Nanobody design against the bacterial flagellar protein FlbD

Target sequence: MIELTRIDDSKLMLNAELIKWLEGMPRTTTITLVTENKLMVKETVTEIVRKVVDYKRLVNIYQQESNLENQVTDAIDAIKE

Starting nanobody, numbered sequentially along the chain: QVQLAESGGGLVQAGGSLRLSCAASGRTSSIVYMGWFRQAPGKERDFVAGINLLDDYIYYADSVKGRFTITRDNYKNTLYLQMDSLKPEDTAVYYCKGMVYDSRTYLVDDVWGQGTLVTVSS

All structures and effects on binding described here are a model's predictions, and none was measured.

1. The first candidate carried Y57G in the nanobody's CDR2, where the tyrosine had rested against P26 and R27 in a loop of the target. Predicted affinity fell relative to the starting design. The model could not place the mutant with confidence. Glycine has no side chain, so the mutation probably uncovered the proline ring and arginine stem, both good partners for an aromatic face.

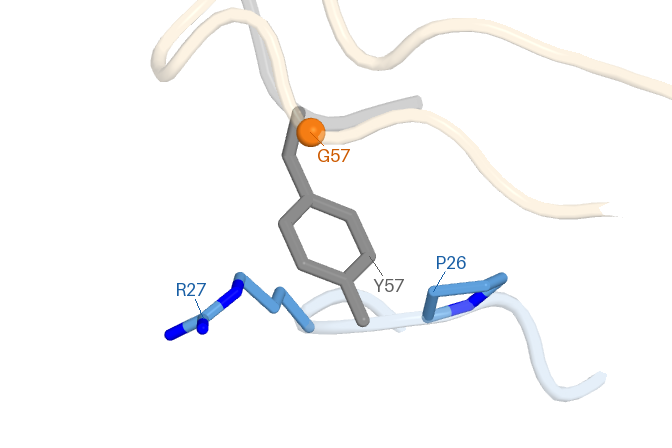
Y57G beside target P26 and R27, with the old side chain in gray, the new one in orange and target residues in blue. Only one of the repeated predictions is pictured each time, with dashes for its possible hydrogen bonds; the text goes by what most predictions agree on, which may be fewer bonds.

2. Y106L replaced a CDR3 tyrosine that lay against the target's R6. Computed binding went down, and no reliable pose emerged. Leucine is shorter than tyrosine and has no polar group, so it may have been a poor match for this exposed, charged part of FlbD.

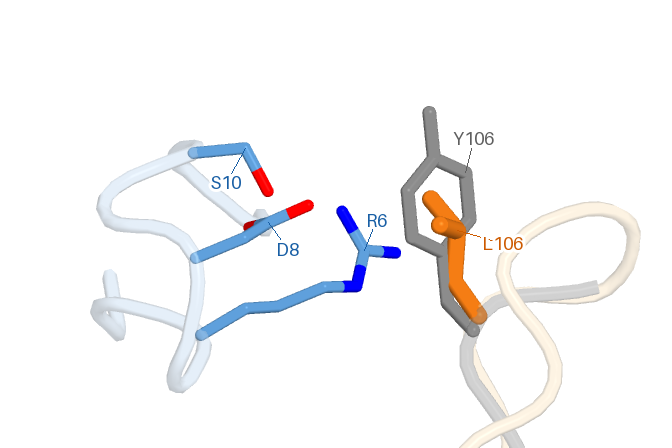
Y106L with target R6, D8 and S10.

3. Y101R changed another CDR3 tyrosine, which packed against target I7 and hydrogen-bonded to target D8. This candidate was predicted to bind worse, and its placement was uncertain. Arginine could in principle pair with the aspartate, but its flexible chain was probably a poor substitute for a flat ring against the isoleucine.

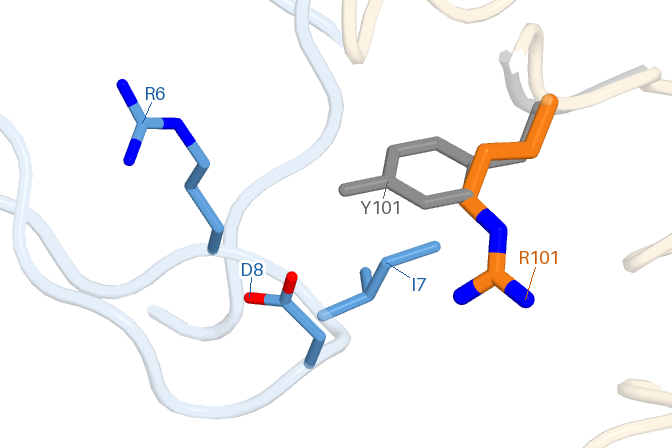
Y101R overlaid on the earlier design's pose, with target R6, I7 and D8.

4. L107G removed the CDR3 side chain that touched N37 on a target strand. Predicted affinity dropped, and the model did not settle on a binding mode. Glycine may have loosened the backbone next to binder V108, which formed a main-chain hydrogen bond with that same strand.

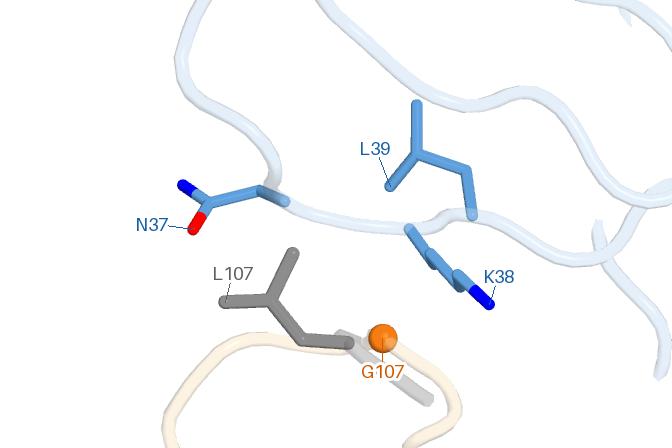
L107G superimposed on the earlier design's pose, near target N37, K38 and L39.

5. V108N altered that neighboring valine, whose backbone bonded to the backbone of target K38 while its side chain met target M40. Computed binding declined, with no dependable pose. Valine is branched close to the backbone and favors an extended strand. Asparagine is less suited to that shape and would bring a polar amide up to the methionine, and either difference could have mattered.

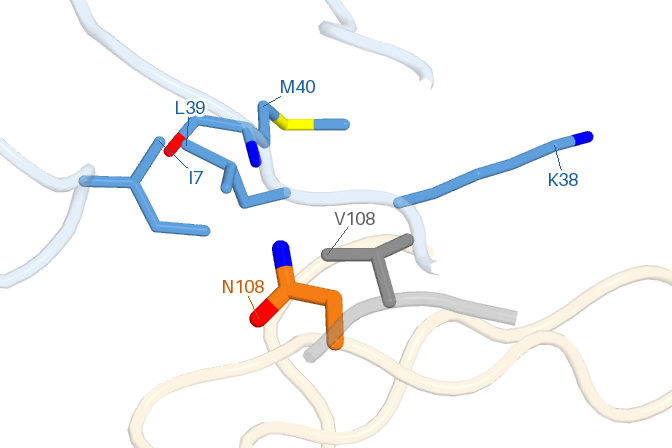
V108N among target I7, K38, L39 and M40.

6. L107Q exchanged the leucine beside target N37 for glutamine. The candidate was predicted to bind worse than the starting design, which was still the best design so far. An amide might have hydrogen-bonded to the asparagine, but the pose was too uncertain to show any such bond or to explain the loss.

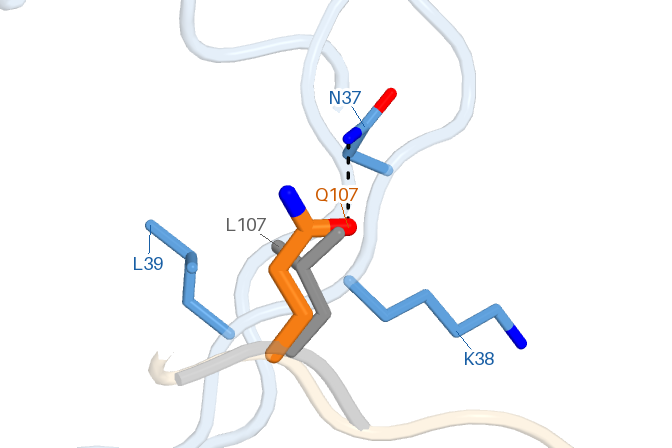
L107Q next to target N37, K38 and L39.

7. Y57K put lysine in place of the CDR2 ring that covered target P26 and R27. Predicted affinity fell, and the complex could not be modelled confidently. Lysine would have brought a positive charge close to the arginine. Since glycine had also lowered computed binding, however, the simplest shared explanation was the missing ring.

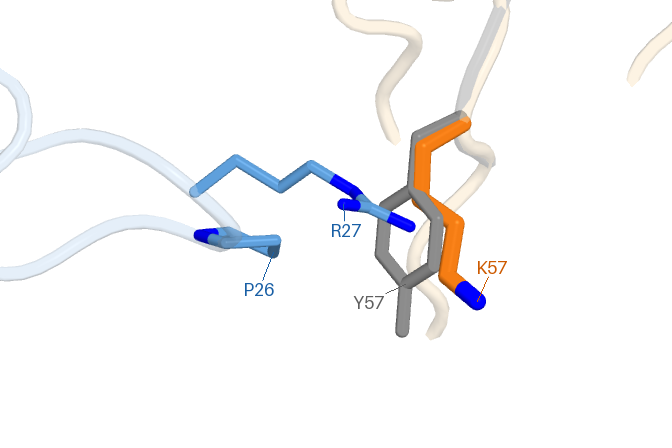
Y57K laid onto the earlier design's pose, with target P26 and R27.

8. Y106K introduced lysine at the CDR3 position where tyrosine leaned on target R6. Computed binding went up, making this the best design so far. The lysine kept the contact with R6 and added a salt bridge to target D8, while binder Y101 now packed against D8 as well. The charge pair was the likely source of the gain, and one that leucine could not have supplied. Y106K was carried forward.

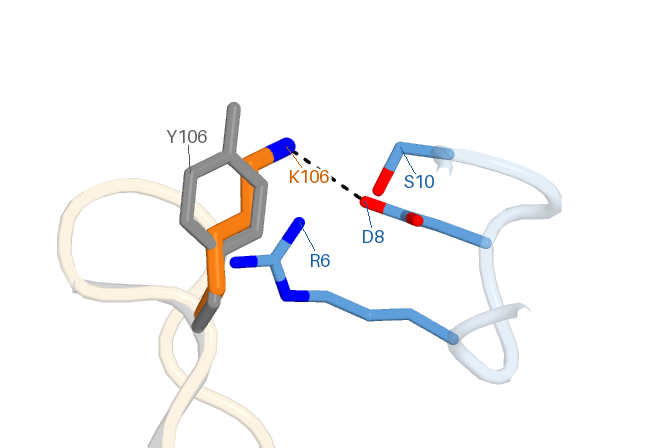
Y106K shown with target R6, D8 and S10.

9. V32M, made on the Y106K design, lengthened a CDR1 side chain that sat against target I7 and M40. Predicted affinity fell sharply, and the model found no convincing way to dock the candidate. Both residues are hydrophobic, so the likely problem was shape: the space seemed to suit a compact valine better than a long methionine.

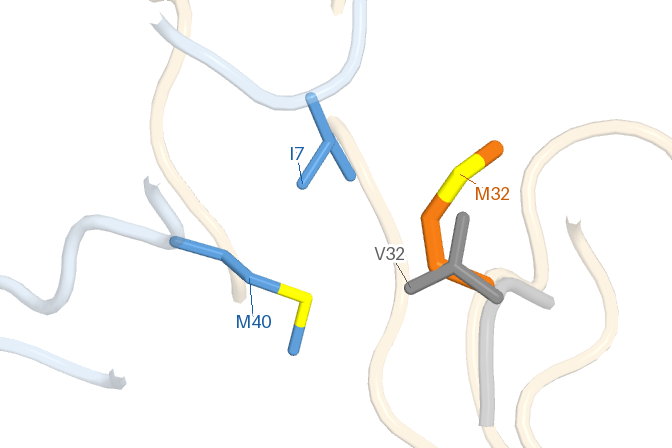
V32M near target I7 and M40.

10. V108M made the same substitution in CDR3, at the valine that touched target M40 and paired with the backbone of target K38. This candidate was predicted to bind much worse and had no trustworthy pose. Together with V108N, it suggested that a small, branched, nonpolar residue held this stretch in register with the target strand, and that hydrophobicity alone was not enough.

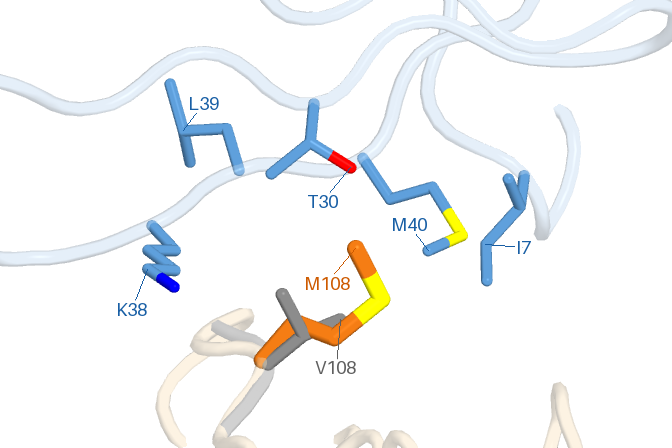
V108M overlaid on the earlier design's pose, among target I7, T30, K38, L39 and M40.

11. Y101P replaced the tyrosine that, in the best design so far, packed against target I7 and D8 and hydrogen-bonded to D8. Computed binding went down steeply, and the nanobody's position became uncertain. Proline has neither the reach nor the hydroxyl of tyrosine, and its constrained backbone may also have distorted CDR3.

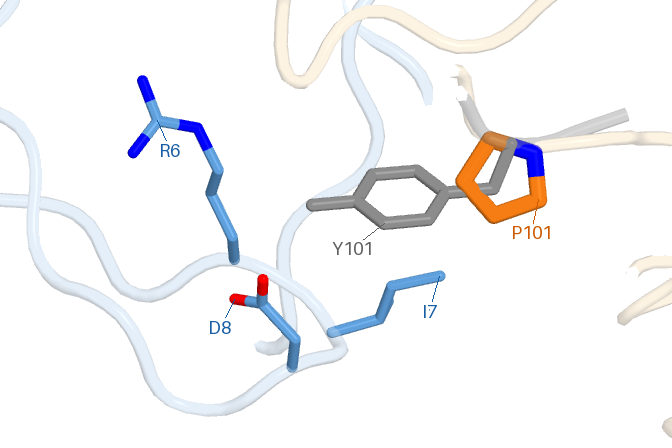
Y101P with target R6, I7 and D8.

12. Y101G stripped away the same side chain from its place against target I7 and D8. The result was a large fall in predicted affinity, again without a well-defined complex. Flexible glycine and rigid proline had fared alike, which pointed to the lost tyrosine contacts more than to any particular backbone effect.

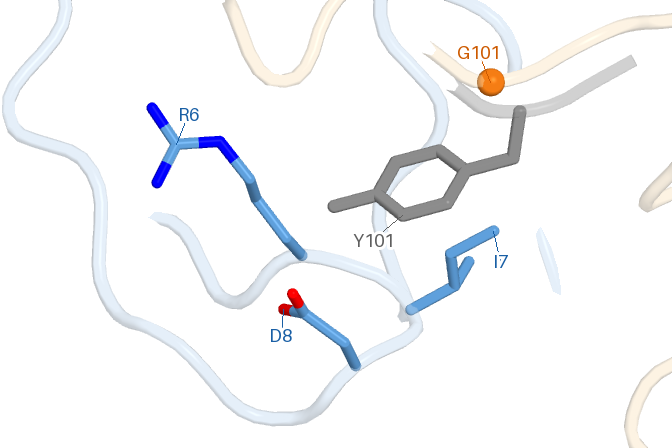
Y101G beside target R6, I7 and D8.

13. Y101E swapped the tyrosine on target I7 and D8 for an acid. The candidate was predicted to bind far worse, and no reliable pose was obtained. Repulsion from D8 may have contributed, but arginine had lowered predicted affinity too. Across all the replacements, the position appeared to need what tyrosine combines: a ring for the isoleucine and a hydrogen-bonding tip for the aspartate.

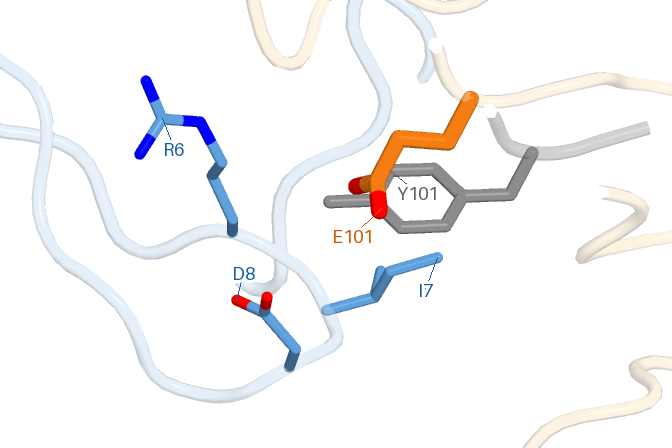
Y101E alongside target R6, I7 and D8.

14. Y59W enlarged a CDR2 aromatic residue that, in the Y106K design, rested on target M25 and P26. Predicted affinity rose markedly. The tryptophan touched the same target residues, so no new partner accounted for the gain. Its broader ring presumably covered the nonpolar methionine and proline more completely. The candidate, now carrying Y106K and Y59W, became the best design so far.

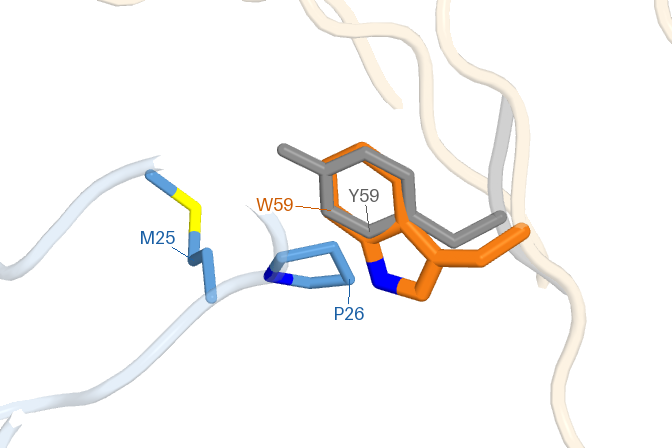
Y59W against target M25 and P26.

15. N52W changed a CDR2 asparagine that only grazed target P26, R27 and T28. Computed binding went up. The tryptophan packed against target I7, M25, R27, T28 and M40, although binder L54 lost its own contact with I7. The large ring probably filled space that asparagine had left empty, linking the surface around M25 to the hydrophobic patch at I7 and M40. N52W joined Y106K and Y59W in the best design so far.

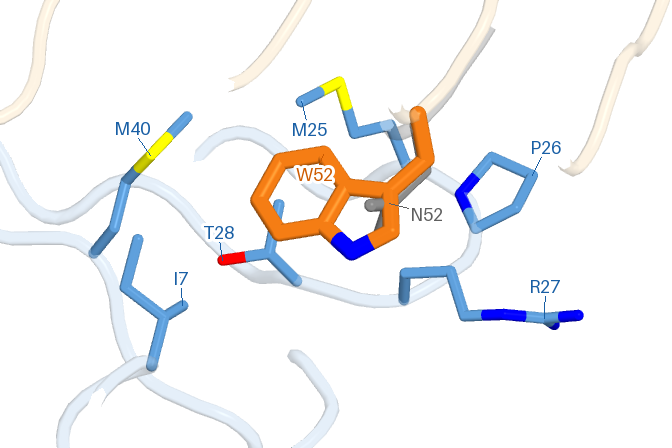
N52W surrounded by target I7, M25, P26, R27, T28 and M40.

16. W52Y substituted a smaller aromatic for the tryptophan that spanned target I7, M25, R27, T28 and M40. Predicted affinity fell, so the tryptophan stayed. Tyrosine still touched M25, R27 and T28 and formed a hydrogen bond with T28, but it no longer reached I7 or M40. Elsewhere, binder D55 stopped packing against target R27, and binder L107 picked up target L39. The new contacts apparently did not make up for the lost hydrophobic coverage.

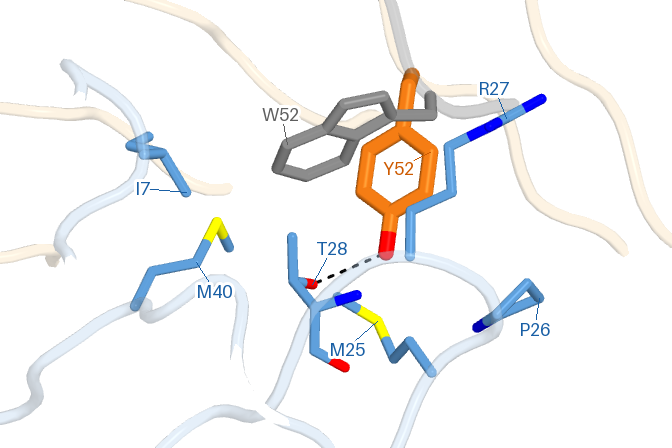
W52Y with target I7, M25, P26, R27, T28 and M40.

17. L107D placed an acid at the CDR3 position where leucine touched target N37. Computed binding was essentially unchanged, and the mutation was not kept. The aspartate had no persistent contact with the target, while binder V108 lost its backbone hydrogen bond to target K38 and gained packing against target L39. Neither the N37 contact nor that bond seemed indispensable here. The contacts did not explain why aspartate was tolerated when glycine and glutamine had not been, though those were tested before the three retained mutations were in place.

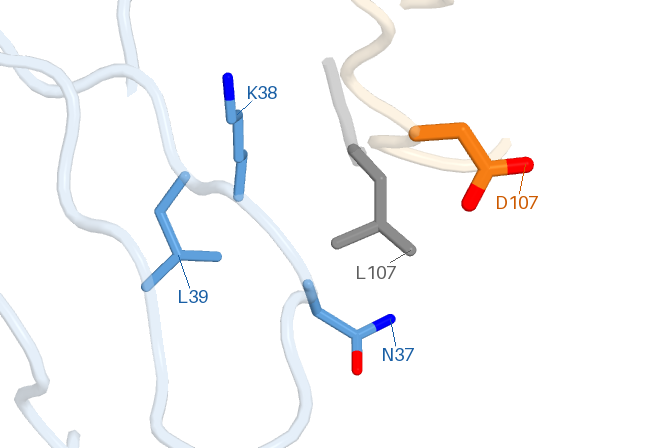
L107D near target N37, K38 and L39.

18. D55G removed a CDR2 aspartate that packed against target R27 and formed a salt bridge with it. This candidate was predicted to bind much worse and was set aside. Glycine made no lasting contact with FlbD, and packing was also lost between binder W52 and target M25 and between binder V108 and target K38. The salt bridge had probably helped to seat the whole nanobody, although added flexibility in CDR2 could also have played a part.

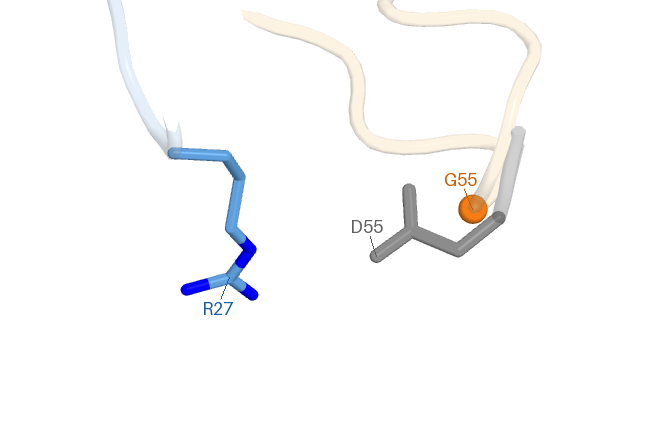
D55G beside target R27.

The best design overall was candidate 15, which combined N52W, Y59W and Y106K. It was predicted to bind far better than the starting nanobody, and its interface was modelled with confidence.

Final sequence: QVQLAESGGGLVQAGGSLRLSCAASGRTSSIVYMGWFRQAPGKERDFVAGIWLLDDYIWYADSVKGRFTITRDNYKNTLYLQMDSLKPEDTAVYYCKGMVYDSRTKLVDDVWGQGTLVTVSS

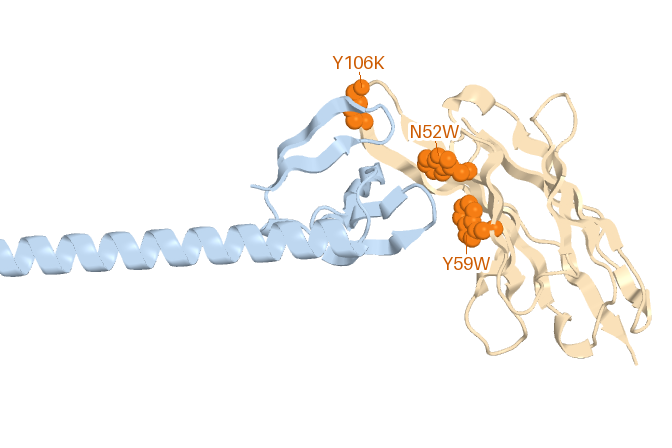
The whole final complex, with the target in pale blue, the nanobody in pale orange and the side chains that differ from the start as orange spheres.

Taken together, the predictions favored broad aromatic coverage of the target's surface from M25 to T28. Tryptophan at binder position 59 covered M25 and P26, tyrosine at 57 lay on P26 and R27, and tryptophan at 52 reached across to I7 and M40. Around those last two target residues, the preferred partners were compact valines, with binder V32 touching both and binder V108 touching M40, and a tyrosine at 101 that met I7 while hydrogen-bonding to target D8.

Charged binder residues were favored where they had a specific partner: aspartate at 55 for target R27, and lysine at 106 for target D8. The final model also paired binder D110 with target K38, binder Y33 with target M25, and binder M99 with target T30 and M40, but those positions were never varied. Binder position 107 gave mixed results, and nothing tried there improved on leucine.

The predictions argued against giving up the tyrosines at binder positions 57 and 101, removing the acid at 55, or trading tryptophan at 52 for a smaller ring. They also disfavored leucine at 106, methionine at 32 or 108, and asparagine at 108. Extra bulk raised computed binding in CDR2, where there seemed to be room for it, and lowered it at the valines, where the fit already appeared close.